Engineer: The target is the TonB C-terminal domain-containing protein from Chondromyces crocatus.
Target sequence: MTGDVPKIDQKLAKLTDKIATCIADHGGLSAKSATLKLQFLVRTTGRAESVEIASKKSISDEAAQCVRTLLKGRSVGTPSDDPTGVTLTITLKPR
Starting antibody, heavy-chain then light-chain, each numbered sequentially: VH: QVQLQHSGGGLEQPGGSLRISCAASGFTLSNYAMSWVRQAPGKGLQWVSTIYSIRGSIHYADSVRGRFTVSRDTSKNMVYLQMNSLRVEDTALYYCVKMSDTFEFWGQGTLVTVSS VL: DIQMTQSPATLSVSPGETVTLSCRASQSDDVDVAWYRHKAGQAPMILVSGNFERASGAPARFSGSGYGTEFTLTITSLQSEDFAVYYCLQDDDTPYTFGQGTKVEVK

In silico complex, binder last:
Amino acid sequence: MTGDVPKIDQKLAKLTDKIATCIADHGGLSAKSATLKLQFLVRTTGRAESVEIASKKSISDEAAQCVRTLLKGRSVGTPSDDPTGVTLTITLKPR
Amino acid sequence: QVQLQHSGGGLEQPGGSLRISCAASGFTLSNYAMSWVRQAPGKGLQWVSTIYSIRGSIHYADSVRGRFTVSRDTSKNMVYLQMNSLRVEDTALYYCVKMSDTFEFWGQGTLVTVSS
Amino acid sequence: DIQMTQSPATLSVSPGETVTLSCRASQSDDVDVAWYRHKAGQAPMILVSGNFERASGAPARFSGSGYGTEFTLTITSLQSEDFAVYYCLQDDDTPYTFGQGTKVEVK
């Protein structure tokens, strides 16, 4: 995560269970690891805007869209600059 | 289909103990955070506790910390709330909740009455 | 802890009306607020999640919005099943805190 959205690491940690729910609801993981990359903007509201899936590997379209929807409009923290671009890479492994 | 079946409610004296249960079907319990929420007669909703699936942590409201214990048995797909040192204020309808982004799916609740 | 204050406490309205329910958070930090309908004798039902997304299964007449510490739930064309108690919830992290509730009753 970047220093441009100082609280984003705290928010991401709290999203771990919610992201896992998206995976569980949409087929789970069959591979040893999966990757999801998302890009979004943060403005003075501190909410994620224009959330897009940049790439994915070994994760269903439905699970990826679920995670995108989780982030859309979500509080991620006040940015240091308006606007701030964020690239989020999530690596998922079976427990 | 998702179902949450409550059991174990009833009447207890102050200082007593009671265990209430929630049987889950239609989903694998270990994949989801689970919460207990209660509603005292004539009052609003009050969060009691959450057991997280990924983080593994268990969190309690201040009013019950040290007296209530959440547990689960993933082999039986059950969640439990052990309530010790009961107080009159613990009288409520207790809901078991399957968590997603928020408090997604609620059971119908079980009534716990604490009176002398 | 974040306190959630709902207003009004009670709202008397007729079917078909559009109503707006309010919820205020005690902190100005970014807060995610969800909304629930609780009909007597039933379990609470999620309507709008903390990012203003309508929950799966929630009728299209429900919408949420918010800015800063102020959050609203709007119900357009109120139906008979909408006479119930509504709760807002800060669901960002523990301790999770509900508002006191707004009772919507028939005029």
All structures and binding effects discussed here are computed predictions, not laboratory measurements.

Engineer: The first trial pairs heavy-chain R55L with light-chain D92E. What do the old residues do?

Analyst: R55, in CDR-H2, only grazes target D17, while D92, in CDR-L3, forms salt bridges with target K11 and K14. The pair is predicted to impair binding severely, and the model finds no reliable placement for either new side chain. Leucine gives up a positive charge near an acidic residue, which may contribute, but the two mutations can't be separated. The parent stays.

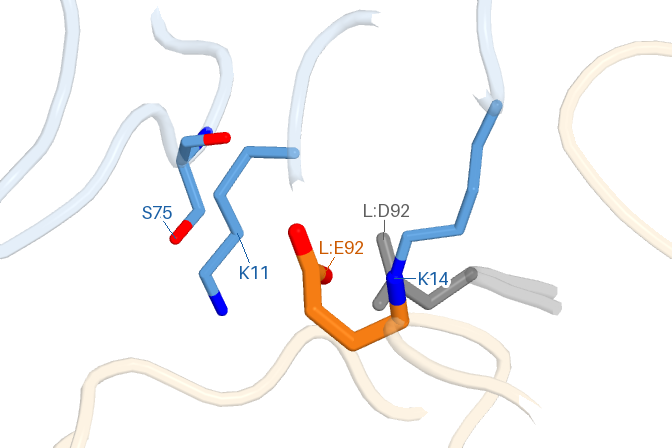
Light-chain D92E near target K11, K14 and S75, with the old side chain gray, the new one orange and the target's residues blue. Each close-up shows one of several predicted models, with close polar atoms joined by dashes; only those that persist from model to model count as bonds in the text.

Engineer: Next, heavy-chain Y32F with R55K, which keeps the charge at 55.

Analyst: Y32, in CDR-H1, packs against target T21 and hydrogen-bonds to target D25. R55 is the same light neighbor of D17. In silico the double mutant underperforms the parent, though less drastically than the first pair did, and its contacts can't be placed with confidence. Phenylalanine keeps the ring but lacks the hydroxyl, so a lost bond to D25 is a plausible cost. The parent is unchanged.

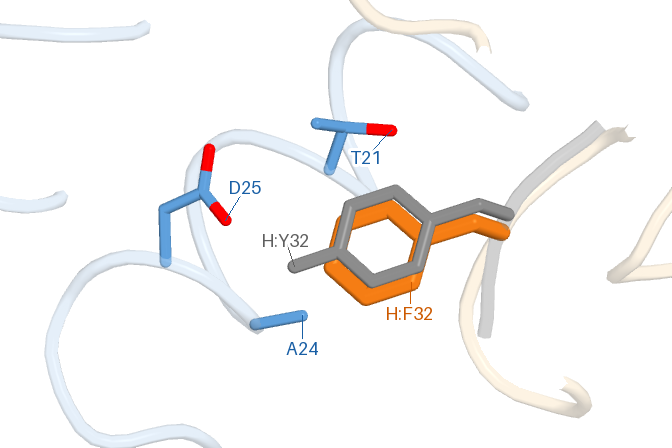
Heavy-chain Y32F beside target T21, A24 and D25.

Engineer: What about two tyrosines, heavy-chain A33Y and light-chain D30Y?

Analyst: A33, in CDR-H1, has slight contact with target D17. D30, in CDR-L1, lies lightly against target K11, S75, G77 and T78. This variant is expected to be a much weaker binder, with no dependable pose. Tyrosine is far bulkier than alanine or aspartate, so crowding is a reasonable guess at either site. Neither mutation is kept.

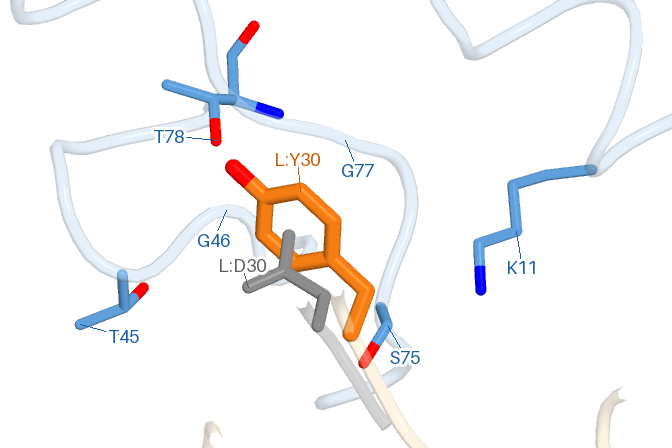
Light-chain D30Y, laid onto the earlier design's pose, near target K11, T45, G46, S75, G77 and T78.

Engineer: Then heavy-chain N31P with light-chain N51F?

Analyst: N31, in CDR-H1, packs against target A24. N51, in CDR-L2, does more: its side chain hydrogen-bonds to the backbone of target T69, L70 and K72, and it packs against G73 and R74. The pair is predicted to impair binding by a large margin, again without a trustworthy placement. Phenylalanine's side chain cannot form hydrogen bonds like asparagine's, which may explain part of the loss. The parent stands.

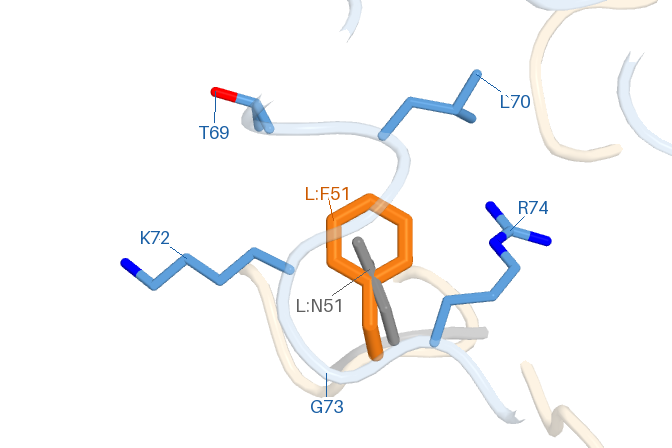
Light-chain N51F with target T69, L70, K72, G73 and R74.

Engineer: Now heavy-chain Y32V and light-chain D93E.

Analyst: Y32 is the residue that packs on T21 and bonds to D25. D93, in CDR-L3, packs against target K14 and forms a salt bridge with it. Far weaker binding is expected, and the new contacts are unresolved. Valine has neither the ring nor the hydroxyl of tyrosine, whereas D93E at least preserves charge, so Y32V is the likelier culprit, though that is unproven. The parent remains.

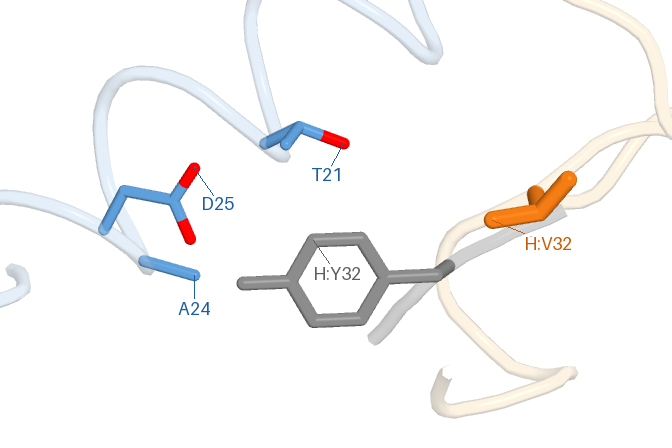
Heavy-chain Y32V with target T21, A24 and D25.

Engineer: The next trial adds acids at two quiet positions: heavy-chain S30E and light-chain G50D.

Analyst: S30, in CDR-H1, has no steady target contact, and G50, in CDR-L2, only brushes target R47. The predictions show essentially no change in binding. E30 now packs against target K93 and pairs with its opposite charge, while D50 makes no lasting contact. The modelled pose also shifts, so the new salt bridge may simply be offset by changes elsewhere. The parent is kept.

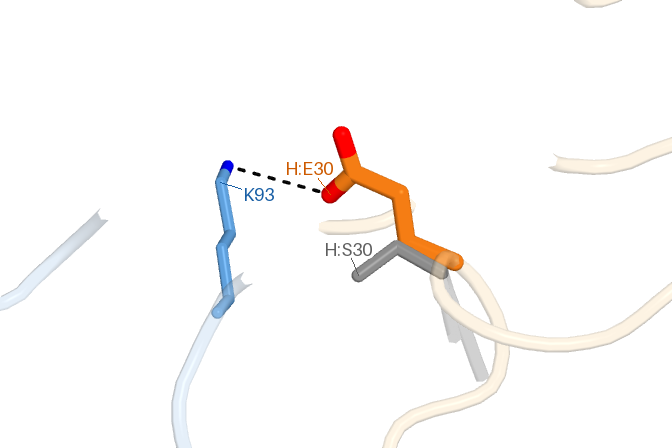
Heavy-chain S30E near target K93, with the old binder laid onto the new pose.

Engineer: And two small steps, heavy-chain A33S and light-chain V31I?

Analyst: A33 grazes D17. V31, in CDR-L1, hydrogen-bonds to target R47 through its own backbone. The double mutant outperforms the parent in silico, so both mutations carry forward. S33 still only grazes D17; I31 keeps its backbone bond to R47 and adds one to target S75, and neighboring D30 now packs on G77. Those extra light-chain contacts fit the gain, but don't show which mutation matters.

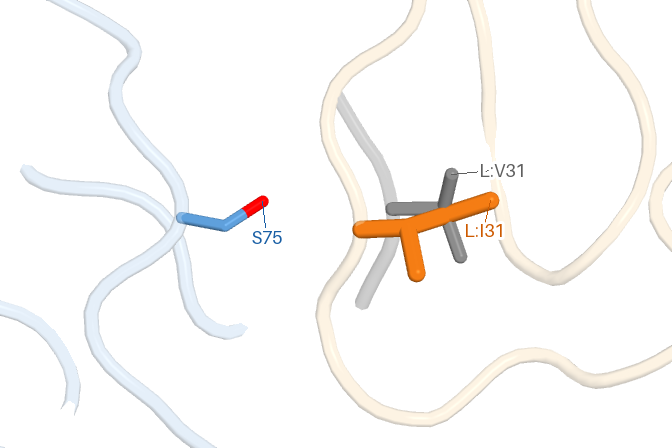
Light-chain V31I near target S75.

Engineer: On that new parent, light-chain D32E with E53S.

Analyst: D32, in CDR-L1, forms salt bridges with target R47 and R74 and hydrogen-bonds to S75. E53, in CDR-L2, packs on target T69 and pairs with K72. Predicted binding is about level with the parent. E32 keeps R74 and S75 but loses the R47 salt bridge; S53 barely reaches T69 and loses K72. The contacts alone don't explain why these losses cost so little. The parent does not change.

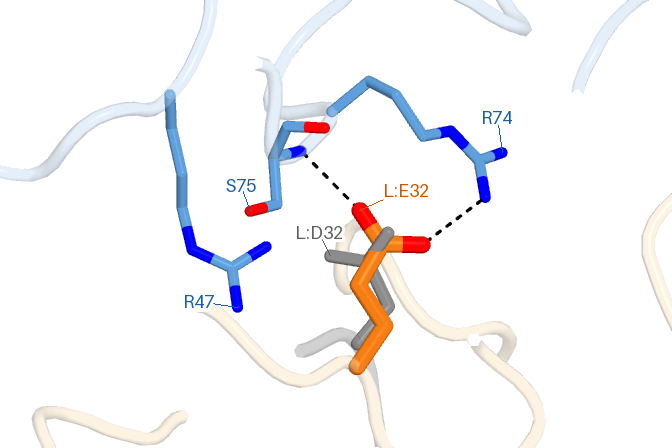
Light-chain D32E with target R47, R74 and S75.

Engineer: Heavy-chain I54A and light-chain F52Y come next.

Analyst: I54, in CDR-H2, packs against target T16, D17 and A20, and its backbone hydrogen-bonds to D17. F52, in CDR-L2, packs on R47. This pair is expected to be a far weaker binder, with no confident placement. Alanine is much smaller than isoleucine, so lost packing is a likely factor. Both mutations are dropped.

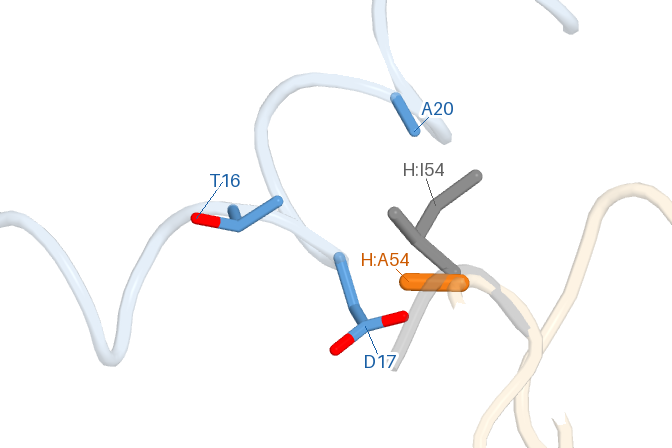
Heavy-chain I54A, laid onto the earlier design's pose, near target T16, D17 and A20.

Engineer: Does N51 accept another polar residue? This trial has light-chain N51S with E53Y.

Analyst: N51 is still bonding to the backbone of T69, L70 and K72, and E53 still pairs with K72. The variant underperforms heavily in silico, and its contacts are uncertain. Serine is polar but shorter, so it may not reach the same partners, and tyrosine gives up the charge facing K72. The parent holds.

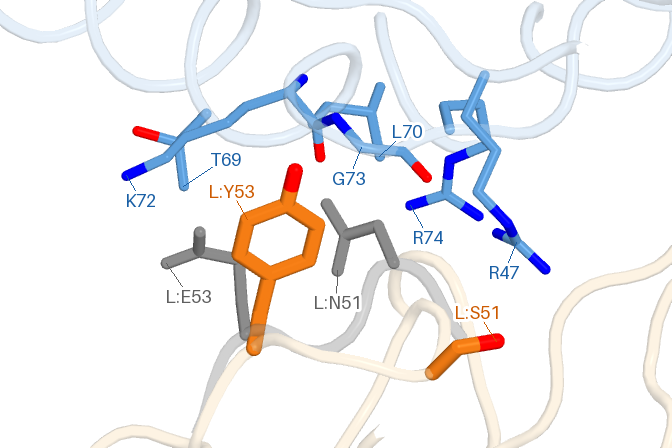
Light-chain N51S and E53Y, laid onto the earlier design's pose, near target R47, T69, L70, K72, G73 and R74.

Engineer: And light-chain N51L with E53D, which keeps the acid?

Analyst: The starting contacts are the same as in the previous trial. Binding is predicted to be greatly impaired, once more without a reliable pose. Leucine's side chain can't hydrogen-bond, which probably hurts here; aspartate is shorter than glutamate, so its share is unclear. The parent is retained.

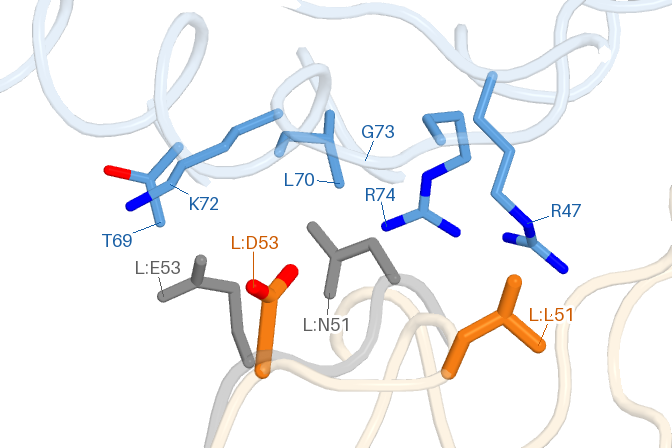
Light-chain N51L and E53D, laid onto the earlier design's pose, near target R47, T69, L70, K72, G73 and R74.

Engineer: Now heavy-chain I54T with F103R.

Analyst: I54 packs on T16, D17 and A20. F103, in CDR-H3, has no steady target contact. The pair is predicted to improve binding and becomes the parent. T54 keeps T16 and D17, and now hydrogen-bonds to D17 with its side chain as well as its backbone. R103 packs on D25 and hydrogen-bonds to its backbone. R55 loses a salt bridge with D17, yet the new polar contacts plausibly outweigh that.

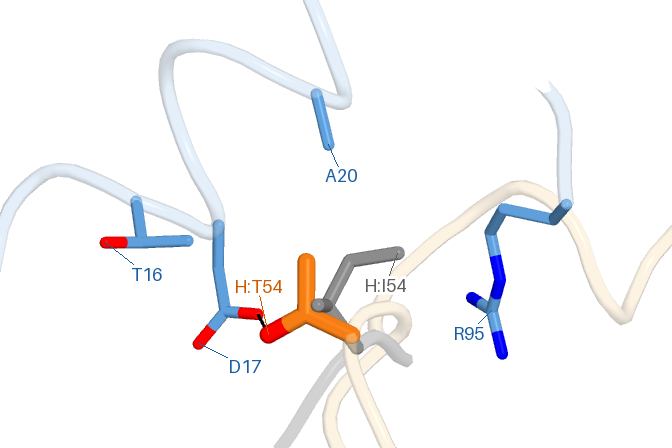
Heavy-chain I54T near target T16, D17, A20 and R95.

Engineer: Heavy-chain R103I and light-chain D92W?

Analyst: R103 is the residue contacting D25, and D92 now forms a salt bridge with K11. The double mutant is expected to be a much weaker binder, and the model can't place either replacement confidently. Both swaps remove a charge that suits its neighbor, a likely but shared cause. The parent stays.

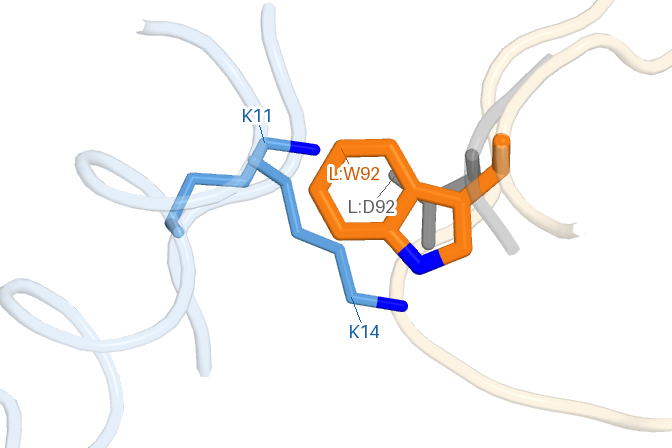
Light-chain D92W near target K11 and K14.

Engineer: Heavy-chain Y32S with T54N?

Analyst: Y32 packs on T21 and A24 and bonds to D25; T54 holds T16 and D17. A large loss is predicted. Neither S32 nor N54 makes a steady contact, and D101, in CDR-H3, loses its salt bridges with K18 and R74. Serine lacks tyrosine's ring, which may loosen this side of the interface. Neither mutation is adopted.

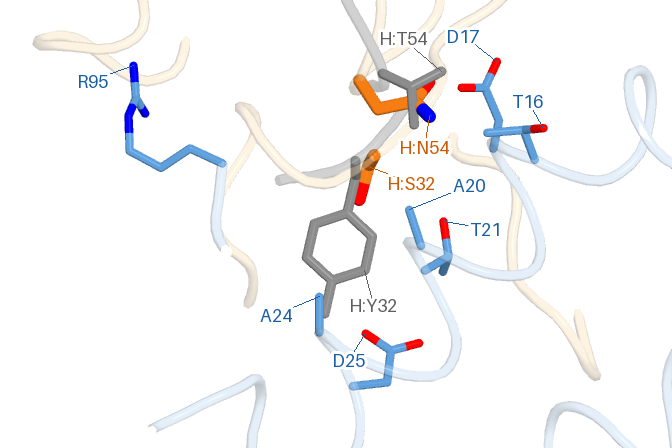
Heavy-chain Y32S and T54N near target T16, D17, A20, T21, A24, D25 and R95.

Engineer: Heavy-chain N31D with light-chain F52M?

Analyst: N31 now barely meets A24, while F52 packs on R47. The variant underperforms the parent by a wide margin in silico, even though D31 gains a salt bridge and a backbone hydrogen bond with target R95. M52 has no steady contact, so losing the aromatic ring beside R47 may outweigh the new charge pair. The parent is unchanged.

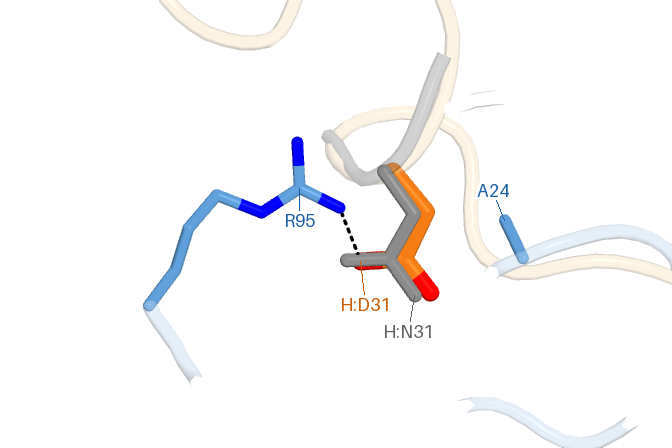
Heavy-chain N31D near target A24 and R95.

Engineer: Last, heavy-chain Y32F again, this time with light-chain D91N.

Analyst: Y32 has the same contacts as before, and D91, in CDR-L3, forms a salt bridge with K18. Binding is predicted to be strongly impaired. F32 still packs on T21, A24 and D25 but lacks the hydrogen bond; N91, now uncharged, only touches K18 lightly. Either polar loss could matter.

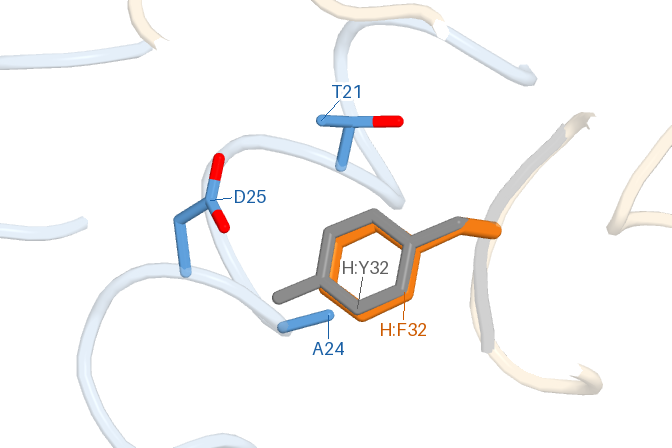
Heavy-chain Y32F with target T21, A24 and D25.

Engineer: So which design finishes on top?

Analyst: The parent set by I54T and F103R, which also carries A33S and V31I. It is predicted to bind far better than the start, with a modelled interface of moderate confidence.
Final antibody, heavy-chain then light-chain: VH: QVQLQHSGGGLEQPGGSLRISCAASGFTLSNYSMSWVRQAPGKGLQWVSTIYSTRGSIHYADSVRGRFTVSRDTSKNMVYLQMNSLRVEDTALYYCVKMSDTREFWGQGTLVTVSS VL: DIQMTQSPATLSVSPGETVTLSCRASQSDDIDVAWYRHKAGQAPMILVSGNFERASGAPARFSGSGYGTEFTLTITSLQSEDFAVYYCLQDDDTPYTFGQGTKVEVK

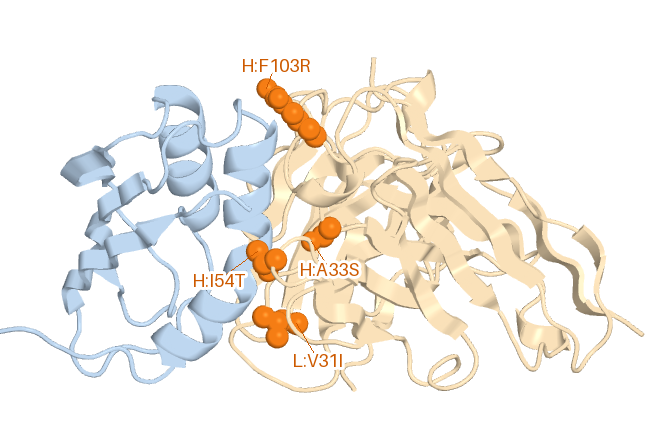
The whole final complex, with the target pale blue, the binder pale orange and the side chains that differ from the start as orange spheres.

Engineer: What does this target want from a binder?

Analyst: The predictions favor matching its charges. Lysines and arginines dominate the light-chain side, where acids at 30, 32, 53, 91, 92 and 93 face them, joined by heavy-chain D101. These acids aren't equally critical: D32E with E53S costs nothing visible, and a new acid at heavy-chain 30 adds nothing.

Around target D17 and D25, the heavy chain does best with tyrosine at 32, a small residue at 33, threonine at 54 and arginine at 103. Every replacement of Y32 falls short, including phenylalanine twice, so both ring and hydroxyl seem useful. On the light chain, keep N51, since phenylalanine, serine and leucine all fail there, and keep an aromatic at 52, with phenylalanine the safest choice.

Avoid large residues at heavy-chain 33, and avoid trading away charges that already have a partner. Most of these mutations were tried in pairs, so the blame at any single position remains tentative.